# Substitutions in a minibinder against a Clp R domain-containing protein

The target was a Clp R domain-containing protein from Actinomycetes: MQVQQTDRMSTAVRAARELAASQGSPELFTIHLLTVLSAQNDSTFSALLVANDVDLKAFHEFSANRSRQMIPPTSRKSADAIRPSGEHASLLEDAAVEMAEIGDSRLGTEHVLLAALKYRPGKGAWAVFGLSYPPVRKSLDAIRKNTAV

The starting design was a minibinder of 93 residues: SKKISEKELIKLVLKYLKKALKYIKKIKKDKSSEDIELYDDYLELIGKLFEIGDEQGYGEGPFYKIKRKTISTLASGDVKPIKELVEEIEKLQ

Folding the sequences together gives this model.
Amino acid sequence: MQVQQTDRMSTAVRAARELAASQGSPELFTIHLLTVLSAQNDSTFSALLVANDVDLKAFHEFSANRSRQMIPPTSRKSADAIRPSGEHASLLEDAAVEMAEIGDSRLGTEHVLLAALKYRPGKGAWAVFGLSYPPVRKSLDAIRKNTAV
Amino acid sequence: SKKISEKELIKLVLKYLKKALKYIKKIKKDKSSEDIELYDDYLELIGKLFEIGDEQGYGEGPFYKIKRKTISTLASGDVKPIKELVEEIEKLQ
Repeated sequence: MQVQQTDRMSTAVRAARELAASQGSPELFTIHLLTVLSAQNDSTFSALLVANDVDLKAFHEFSANRSRQMIPPTSRKSADAIRPSGEHASLLEDAAVEMAEIGDSRLGTEHVLLAALKYRPGKGAWAVFGLSYPPVRKSLDAIRKNTAV
Repeated sequence: SKKISEKELIKLVLKYLKKALKYIKKIKKDKSSEDIELYDDYLELIGKLFEIGDEQGYGEGPFYKIKRKTISTLASGDVKPIKELVEEIEKLQ
């Protein structure tokens, strides 16, 4: 059964497929999703990065450059023909687990970030930004309390 | 864990930046998954050094300045800026 995504998450996945296709990527990788998520200035993903003192512009530039530079451009598939890589699909599954543990009913951009930090800690590509699960998880609670008031 | 001096921490960042430089050069010639993993491993080590420096209170001095420059330089993903950063830090040693 496919977990229902928020509108921002659905938009991000669609934009990530278009990015992967434009770059000639053979699959949709996590790095494509992170690139487009960091471009959503008003998403919870971006708000969590900012709340944890990450330079959002630098994070986006790092992700975008990595997507262009580390994936061989071996495919001419259109966005609708590109399939998710195993690591991308696994991340979305872990994000759904995180969503359920928090008690949310829709898969949001925040769950992708939290799952990456919880289940894939210390990933080299973004380790230099100093992100870890516990402070980011606390920042989510703080953001939700401030917007609910 | 044991306290490490700010100077010694900067020396370790330089060491791992040199390794990262080696592997980004190789990746630009051939996108080998092994070389990409090694590049990522050295970036992860640099990230752990930044965490150590923050924990030890080096958030205002030369280590902090190197941390910020390193993050912005690595964001480019280009050989030349990384090489220039390595040379810059070497002059400070």

The site was largely helical. Target F62, M70, V128 and F129 offered nonpolar surface, target N65, R66 and Q69 offered polar groups, and a target loop ran through G122, K123 and G124. The binder met this surface mainly with its second and third helices.

All structures and binding outcomes described here were predicted by computation, and none was measured experimentally. Each trial was made from, and compared with, the best design so far, called the reference.

## Trial 1: L43M

Binder L43, in helix 2, rested against target F62 and G124. Applied to this binder, L43M was predicted to be highly detrimental to binding. No reliable bound arrangement emerged, and the starting design remained the reference. Methionine is also hydrophobic, but its flexible, unbranched chain may have fitted less well than leucine.

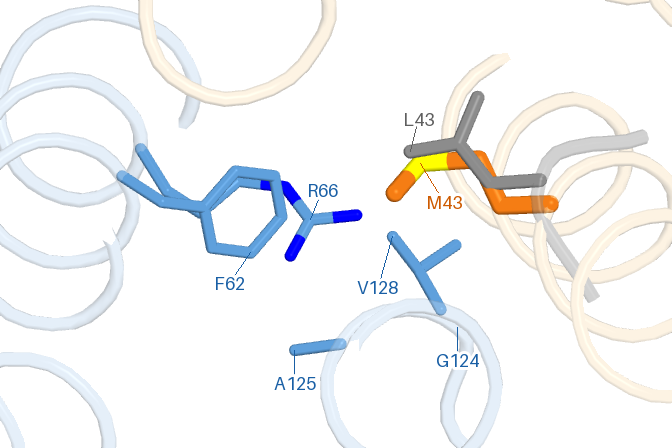
Binder L43M is shown with target F62 and G124, with the old side chain gray, the new one orange and target residues blue. Only one of the repeated predictions is pictured each time, with dashes for its possible hydrogen bonds; a bond that most other predictions lack is treated as absent in the text.

## Trial 2: L43M and L74M

L43M was next paired with a substitution at binder L74, a helix 3 residue that grazed target F62 and V128. The predicted outcome was a greatly destabilized complex. Again the binder could not be placed with confidence. L74M did not rescue L43M, although its own effect remained unknown.

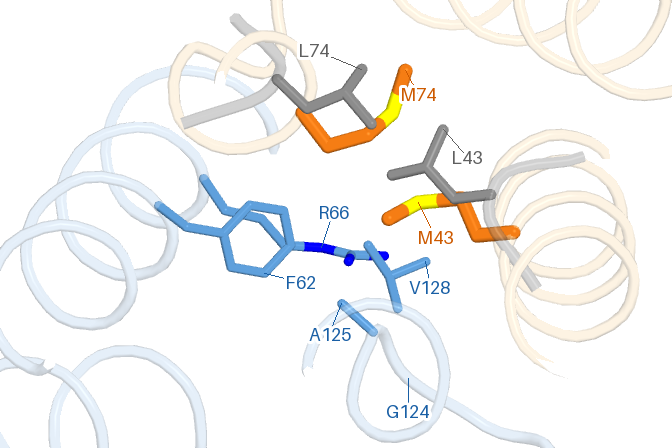
Binder L43M and L74M are shown near target F62, G124 and V128.

## Trial 3: I24L and Q93L

Binder I24, in helix 1, lightly touched target M70, while the binder's terminal Q93 had no persistent target contact. Binding was evaluated for I24L with Q93L, and the pair was predicted to help. This design became the reference. L24 still only brushed target M70 and L93 found no steady partner, so the contacts did not explain the gain, and neither substitution could be credited alone.

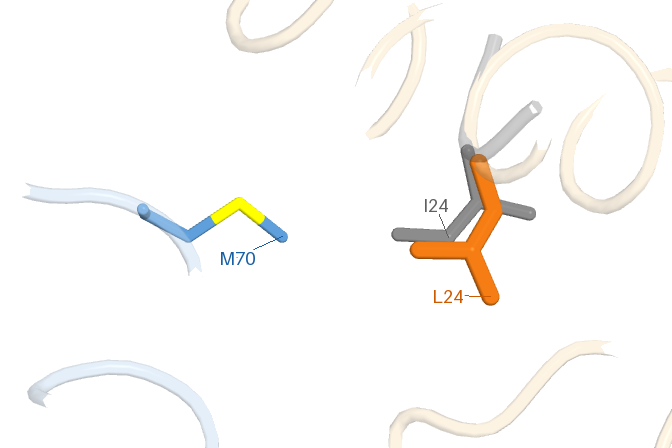
Binder I24L is shown beside target M70.

## Trial 4: L43S and E44R

In the new reference, binder L43 lay against target F62 and A125, and its helix 2 neighbor E44 against target G124 and A127. Together, L43S and E44R were predicted to be highly detrimental. The variant had no dependable pose and was discarded. Serine removed nonpolar surface and arginine reversed a charge; either could have been responsible.

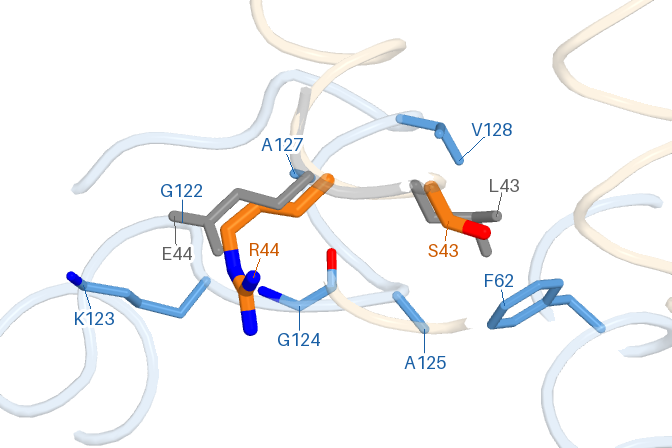
Binder L43S and E44R are overlaid on the reference pose near target F62, G124, A125 and A127.

## Trial 5: I71A

Binder I71, in helix 3, packed against target F129. The computed outcome of I71A was a much less stable complex, with no trustworthy placement of the binder. Alanine's methyl group was probably too short to reach the aromatic ring as isoleucine had.

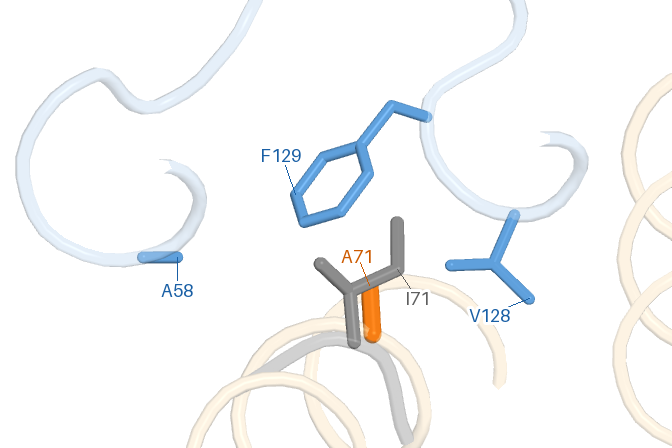
Binder I71A is overlaid on the reference pose near target A58, V128 and F129.

## Trial 6: Y39F and L43F

In binder helix 2, Y39 contacted target M70, and L43 contacted target F62 and A125. When binding was modelled for Y39F with L43F, the pair hurt it severely. The binder's position became uncertain. A rigid ring at position 43 may have crowded the interface, but the loss of the tyrosine hydroxyl could also have mattered.

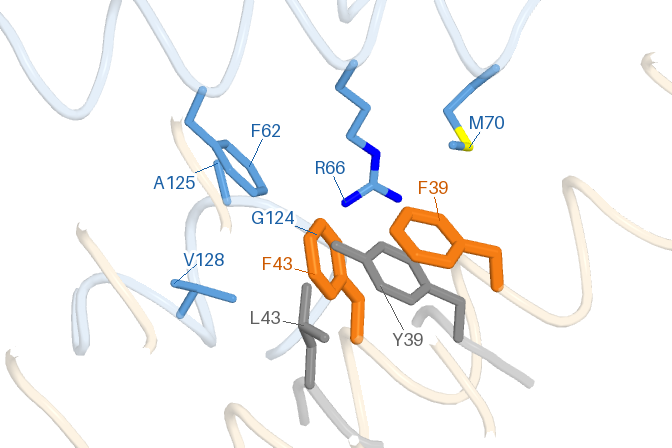
Binder Y39F and L43F are shown with target F62, M70 and A125.

## Trial 7: F50Y

Binder F50, farther along helix 2, leaned on target V128. F50Y was predicted to be very unfavorable for binding. The tyrosine scarcely reached that valine, and binder L43, E44 and I46 lost their contacts with target A125, A127 and V128, respectively. A hydroxyl is costly to bury without a partner, and accommodating it may have shifted the helix.

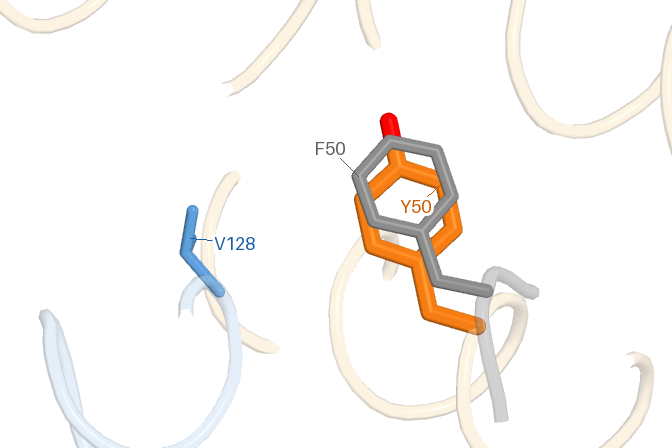
Binder F50Y is shown beside target V128.

## Trial 8: G77Q

Binder G77, in the loop after helix 3, formed a backbone hydrogen bond to target Q69. The predicted outcome of G77Q was a more stable complex, and the substitution entered the reference. Glutamine kept that bond and packed against target F62, N65 and R66. Binder L74 also settled onto target F62, and binder A75 gained a main-chain hydrogen bond with the backbone of the same residue. The long side chain probably filled space that glycine had left empty, with an amide suited to the polar surroundings.

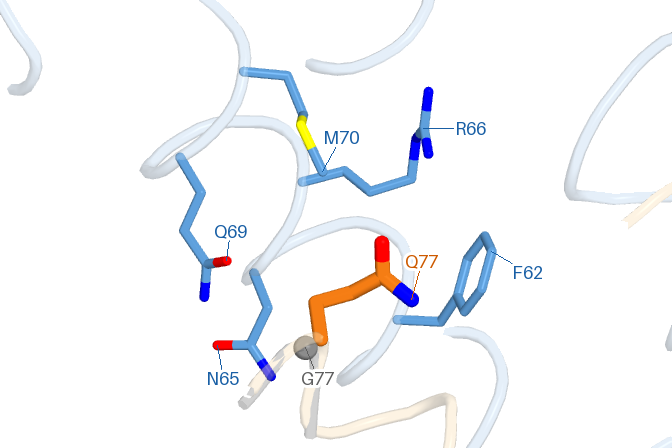
Binder G77Q is shown with target F62, N65, R66 and Q69.

## Trial 9: Q77N

Q77N removed one methylene from the binder glutamine that lay across target F62, N65 and R66. Binding was computed for this substitution, which hurt it greatly. Asparagine touched and hydrogen-bonded to target Q69 but lost the wider packing. Binder K31 and L74 also parted from target Q69 and F62, respectively. The amide alone thus appeared insufficient without glutamine's reach.

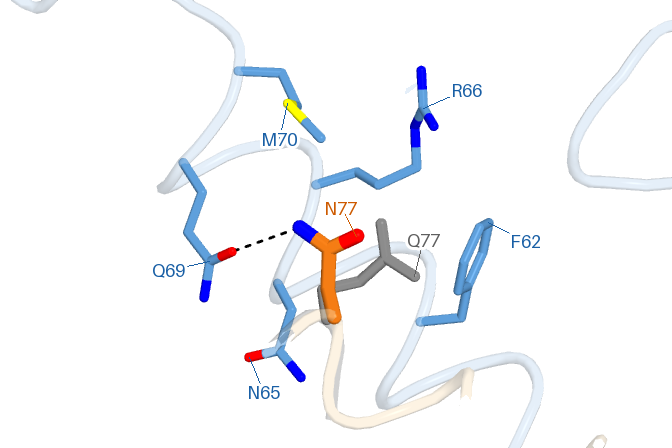
Binder Q77N is shown with target F62, N65, R66 and Q69.

## Trial 10: K28R and Q77F

Binder K28, in helix 1, hydrogen-bonded to target Q69, as did the backbone of binder Q77, whose side chain covered target F62, N65 and R66. Applied together, K28R and Q77F were predicted to be highly detrimental. Arginine preserved its hydrogen bond. Phenylalanine contacted target N65, R66, Q69 and M70, but lost target F62 and the backbone bond, while binder L43, I46 and L74 each lost packing. The bulky ring may have displaced the binder, though its effect was not isolated.

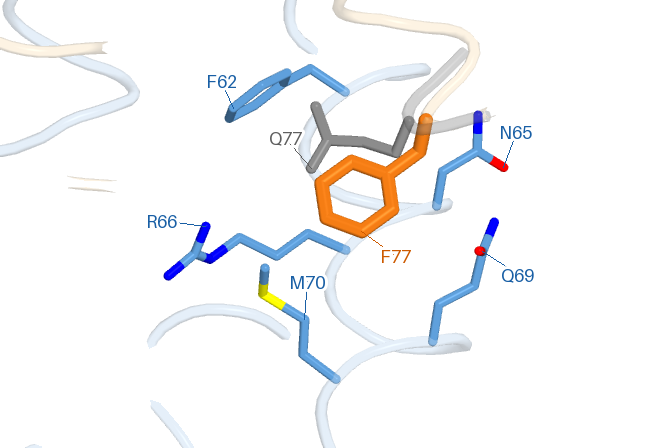
Binder Q77F is shown with target F62, N65, R66, Q69 and M70.

## Trial 11: I27A and K28G

In binder helix 1, I27 rested on target M70 and K28 hydrogen-bonded to target Q69. The modelled outcome of I27A with K28G was a large destabilization. Alanine hardly reached target M70, and glycine made no lasting contact. Elsewhere the packing rearranged: binder L43 traded target A125 for G124, and binder L74 replaced I46 against target V128. Lost contacts and glycine's tendency to loosen helices were both plausible causes.

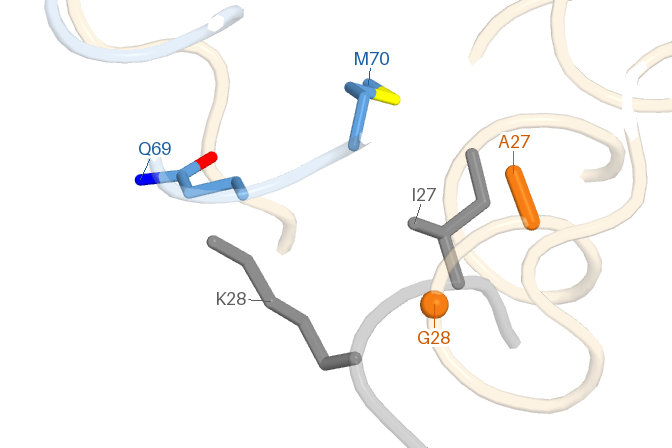
Binder I27A and K28G are shown beside target Q69 and M70.

## Trial 12: D40N and A75L

Binder D40, in helix 2, formed a salt bridge with target R66 and touched target G124. Binder A75, in helix 3, sat against target A58 and F62, with backbone hydrogen bonds to target F62 and N65. Binding was evaluated for D40N with A75L, and the pair was predicted to hurt it severely. No convincing complex was obtained. Asparagine lacks the charge needed for a salt bridge, and leucine may have been too large, but the effects could not be separated.

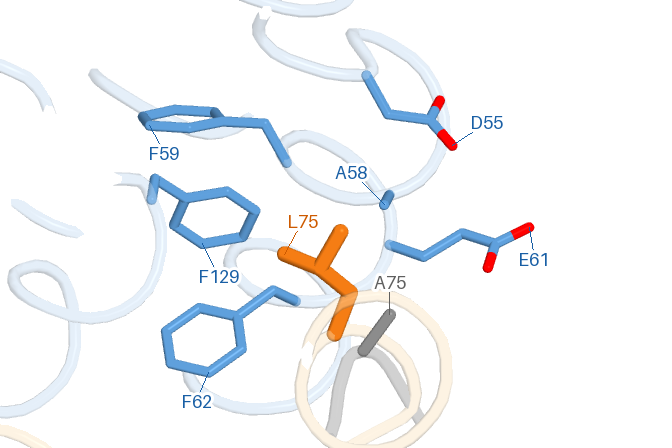
Binder A75L is overlaid on the reference pose near target A58, E61, F62 and F129.

## Trial 13: S72R

Binder S72, in helix 3, had no consistent contact with the target. Applied to this binder, S72R was predicted to be beneficial, and it was carried into the reference. The arginine lay near target K57, a normally unfavorable pairing of like charges, while binder D40 gained packing against target A125. The nearby acidic target residues D55 and E61 might have offset the repulsion, but no salt bridge to them appeared, and the gain remained poorly explained.

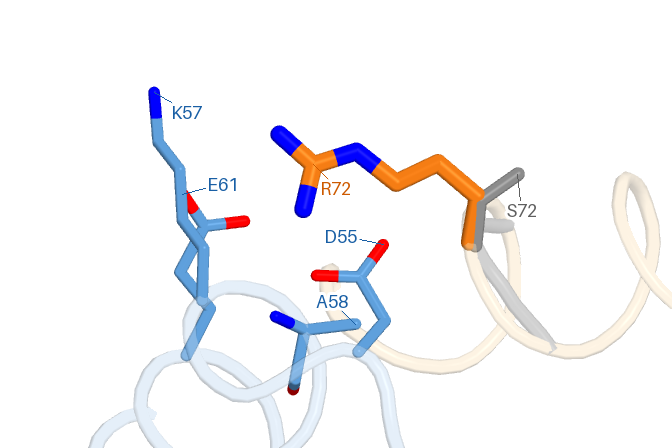
Binder S72R is shown with target D55, K57, A58 and E61.

## Trial 14: L43A

Binder L43 still lay against target F62 and A125. The predicted outcome of L43A was a far less stable complex, with no well-defined binding position. Because alanine favors helices, the loss more likely reflected missing nonpolar packing than a disrupted helix.

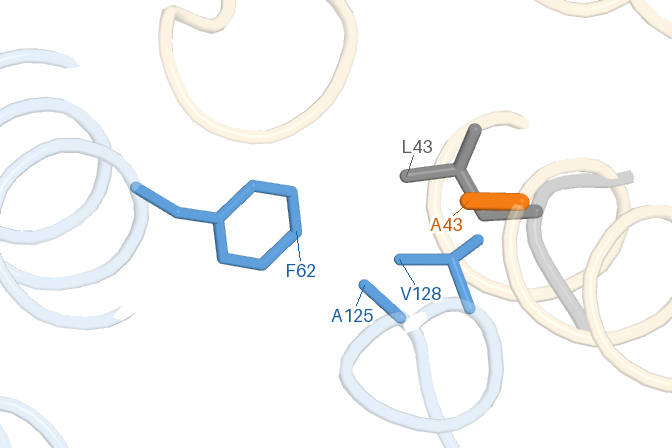
Binder L43A is overlaid on the reference pose near target F62, A125 and V128.

## Trial 15: L43M

The same binder leucine, in contact with target F62 and A125, was again changed to methionine, now alongside I24L, S72R, G77Q and Q93L. Binding was computed for L43M, which hurt it, though by a smaller margin than in trial 1. Methionine reached target F62, A125 and V128, and binder K31 gained a hydrogen bond to the backbone of target Q69. However, binder D40 lost target A125 and binder L74 lost target F62. The accumulated substitutions may have held the binder in place despite a poorer fit.

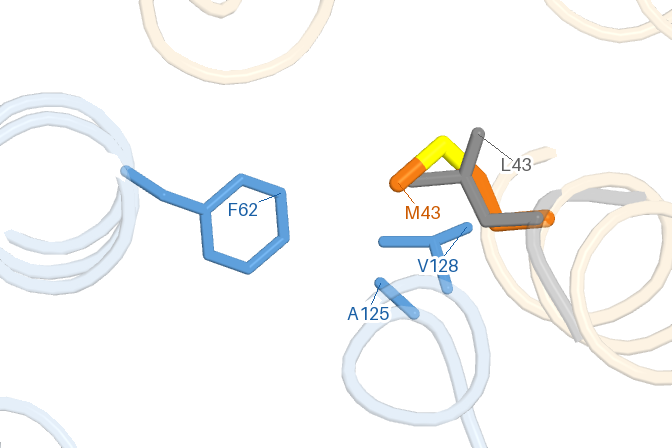
Binder L43M is shown with target F62, A125 and V128.

## Trial 16: A75D

Binder A75 nestled against target A58 and F62, its backbone bonded to target F62 and N65. A75D was predicted to be highly detrimental to binding, and the binder could not be reliably positioned. Aspartate added both bulk and charge. As with leucine in trial 12, the close approach of the two chains may have left room for little more than a methyl group.

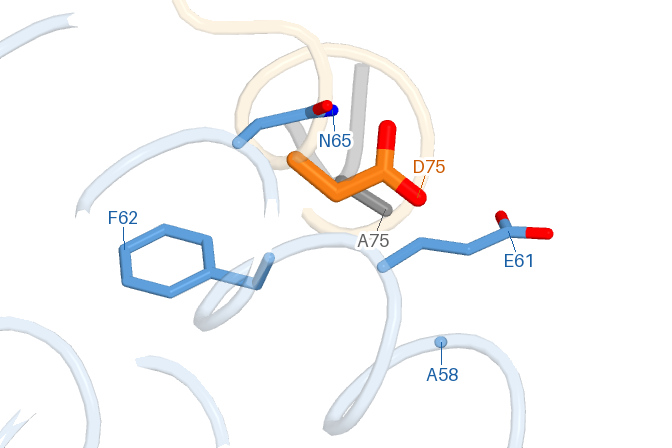
Binder A75D is shown with target A58, E61, F62 and N65.

## The final design and what the predictions favored

The best design was that of trial 13, which carried I24L, S72R, G77Q and Q93L: SKKISEKELIKLVLKYLKKALKYLKKIKKDKSSEDIELYDDYLELIGKLFEIGDEQGYGEGPFYKIKRKTIRTLASQDVKPIKELVEEIEKLL

It was predicted to bind far better than the starting design, and its interface was modelled with confidence.

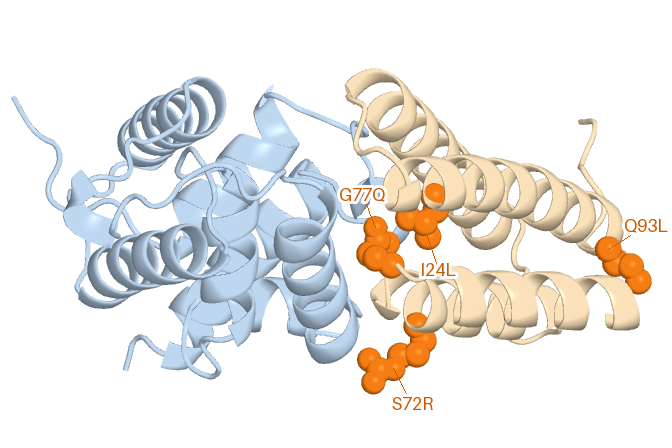
The final complex is shown with the target pale blue, the binder pale orange and the side chains that differ from the start as orange spheres.

The predictions favored closely fitted nonpolar side chains on the binder: leucine at 43 against target F62 and A125, phenylalanine at 50 against target V128, isoleucine at 71 against target F129, and a small alanine at 75 against target A58 and F62. At binder position 77 they favored glutamine, long enough to lie across target F62, N65 and R66 while its backbone bonded to target Q69. Arginine at binder position 72, and the leucines at 24 and 93 as a pair, were favored for less evident reasons.

The best design also kept binder I27 on target M70, binder K28 bonded to target Q69, and binder D40 paired with target R66, although these were tested only in double substitutions. The changes to avoid, according to the predictions, were shrinking or reshaping binder L43, adding a hydroxyl to F50, truncating I71, placing an acidic side chain at 75, and shortening Q77.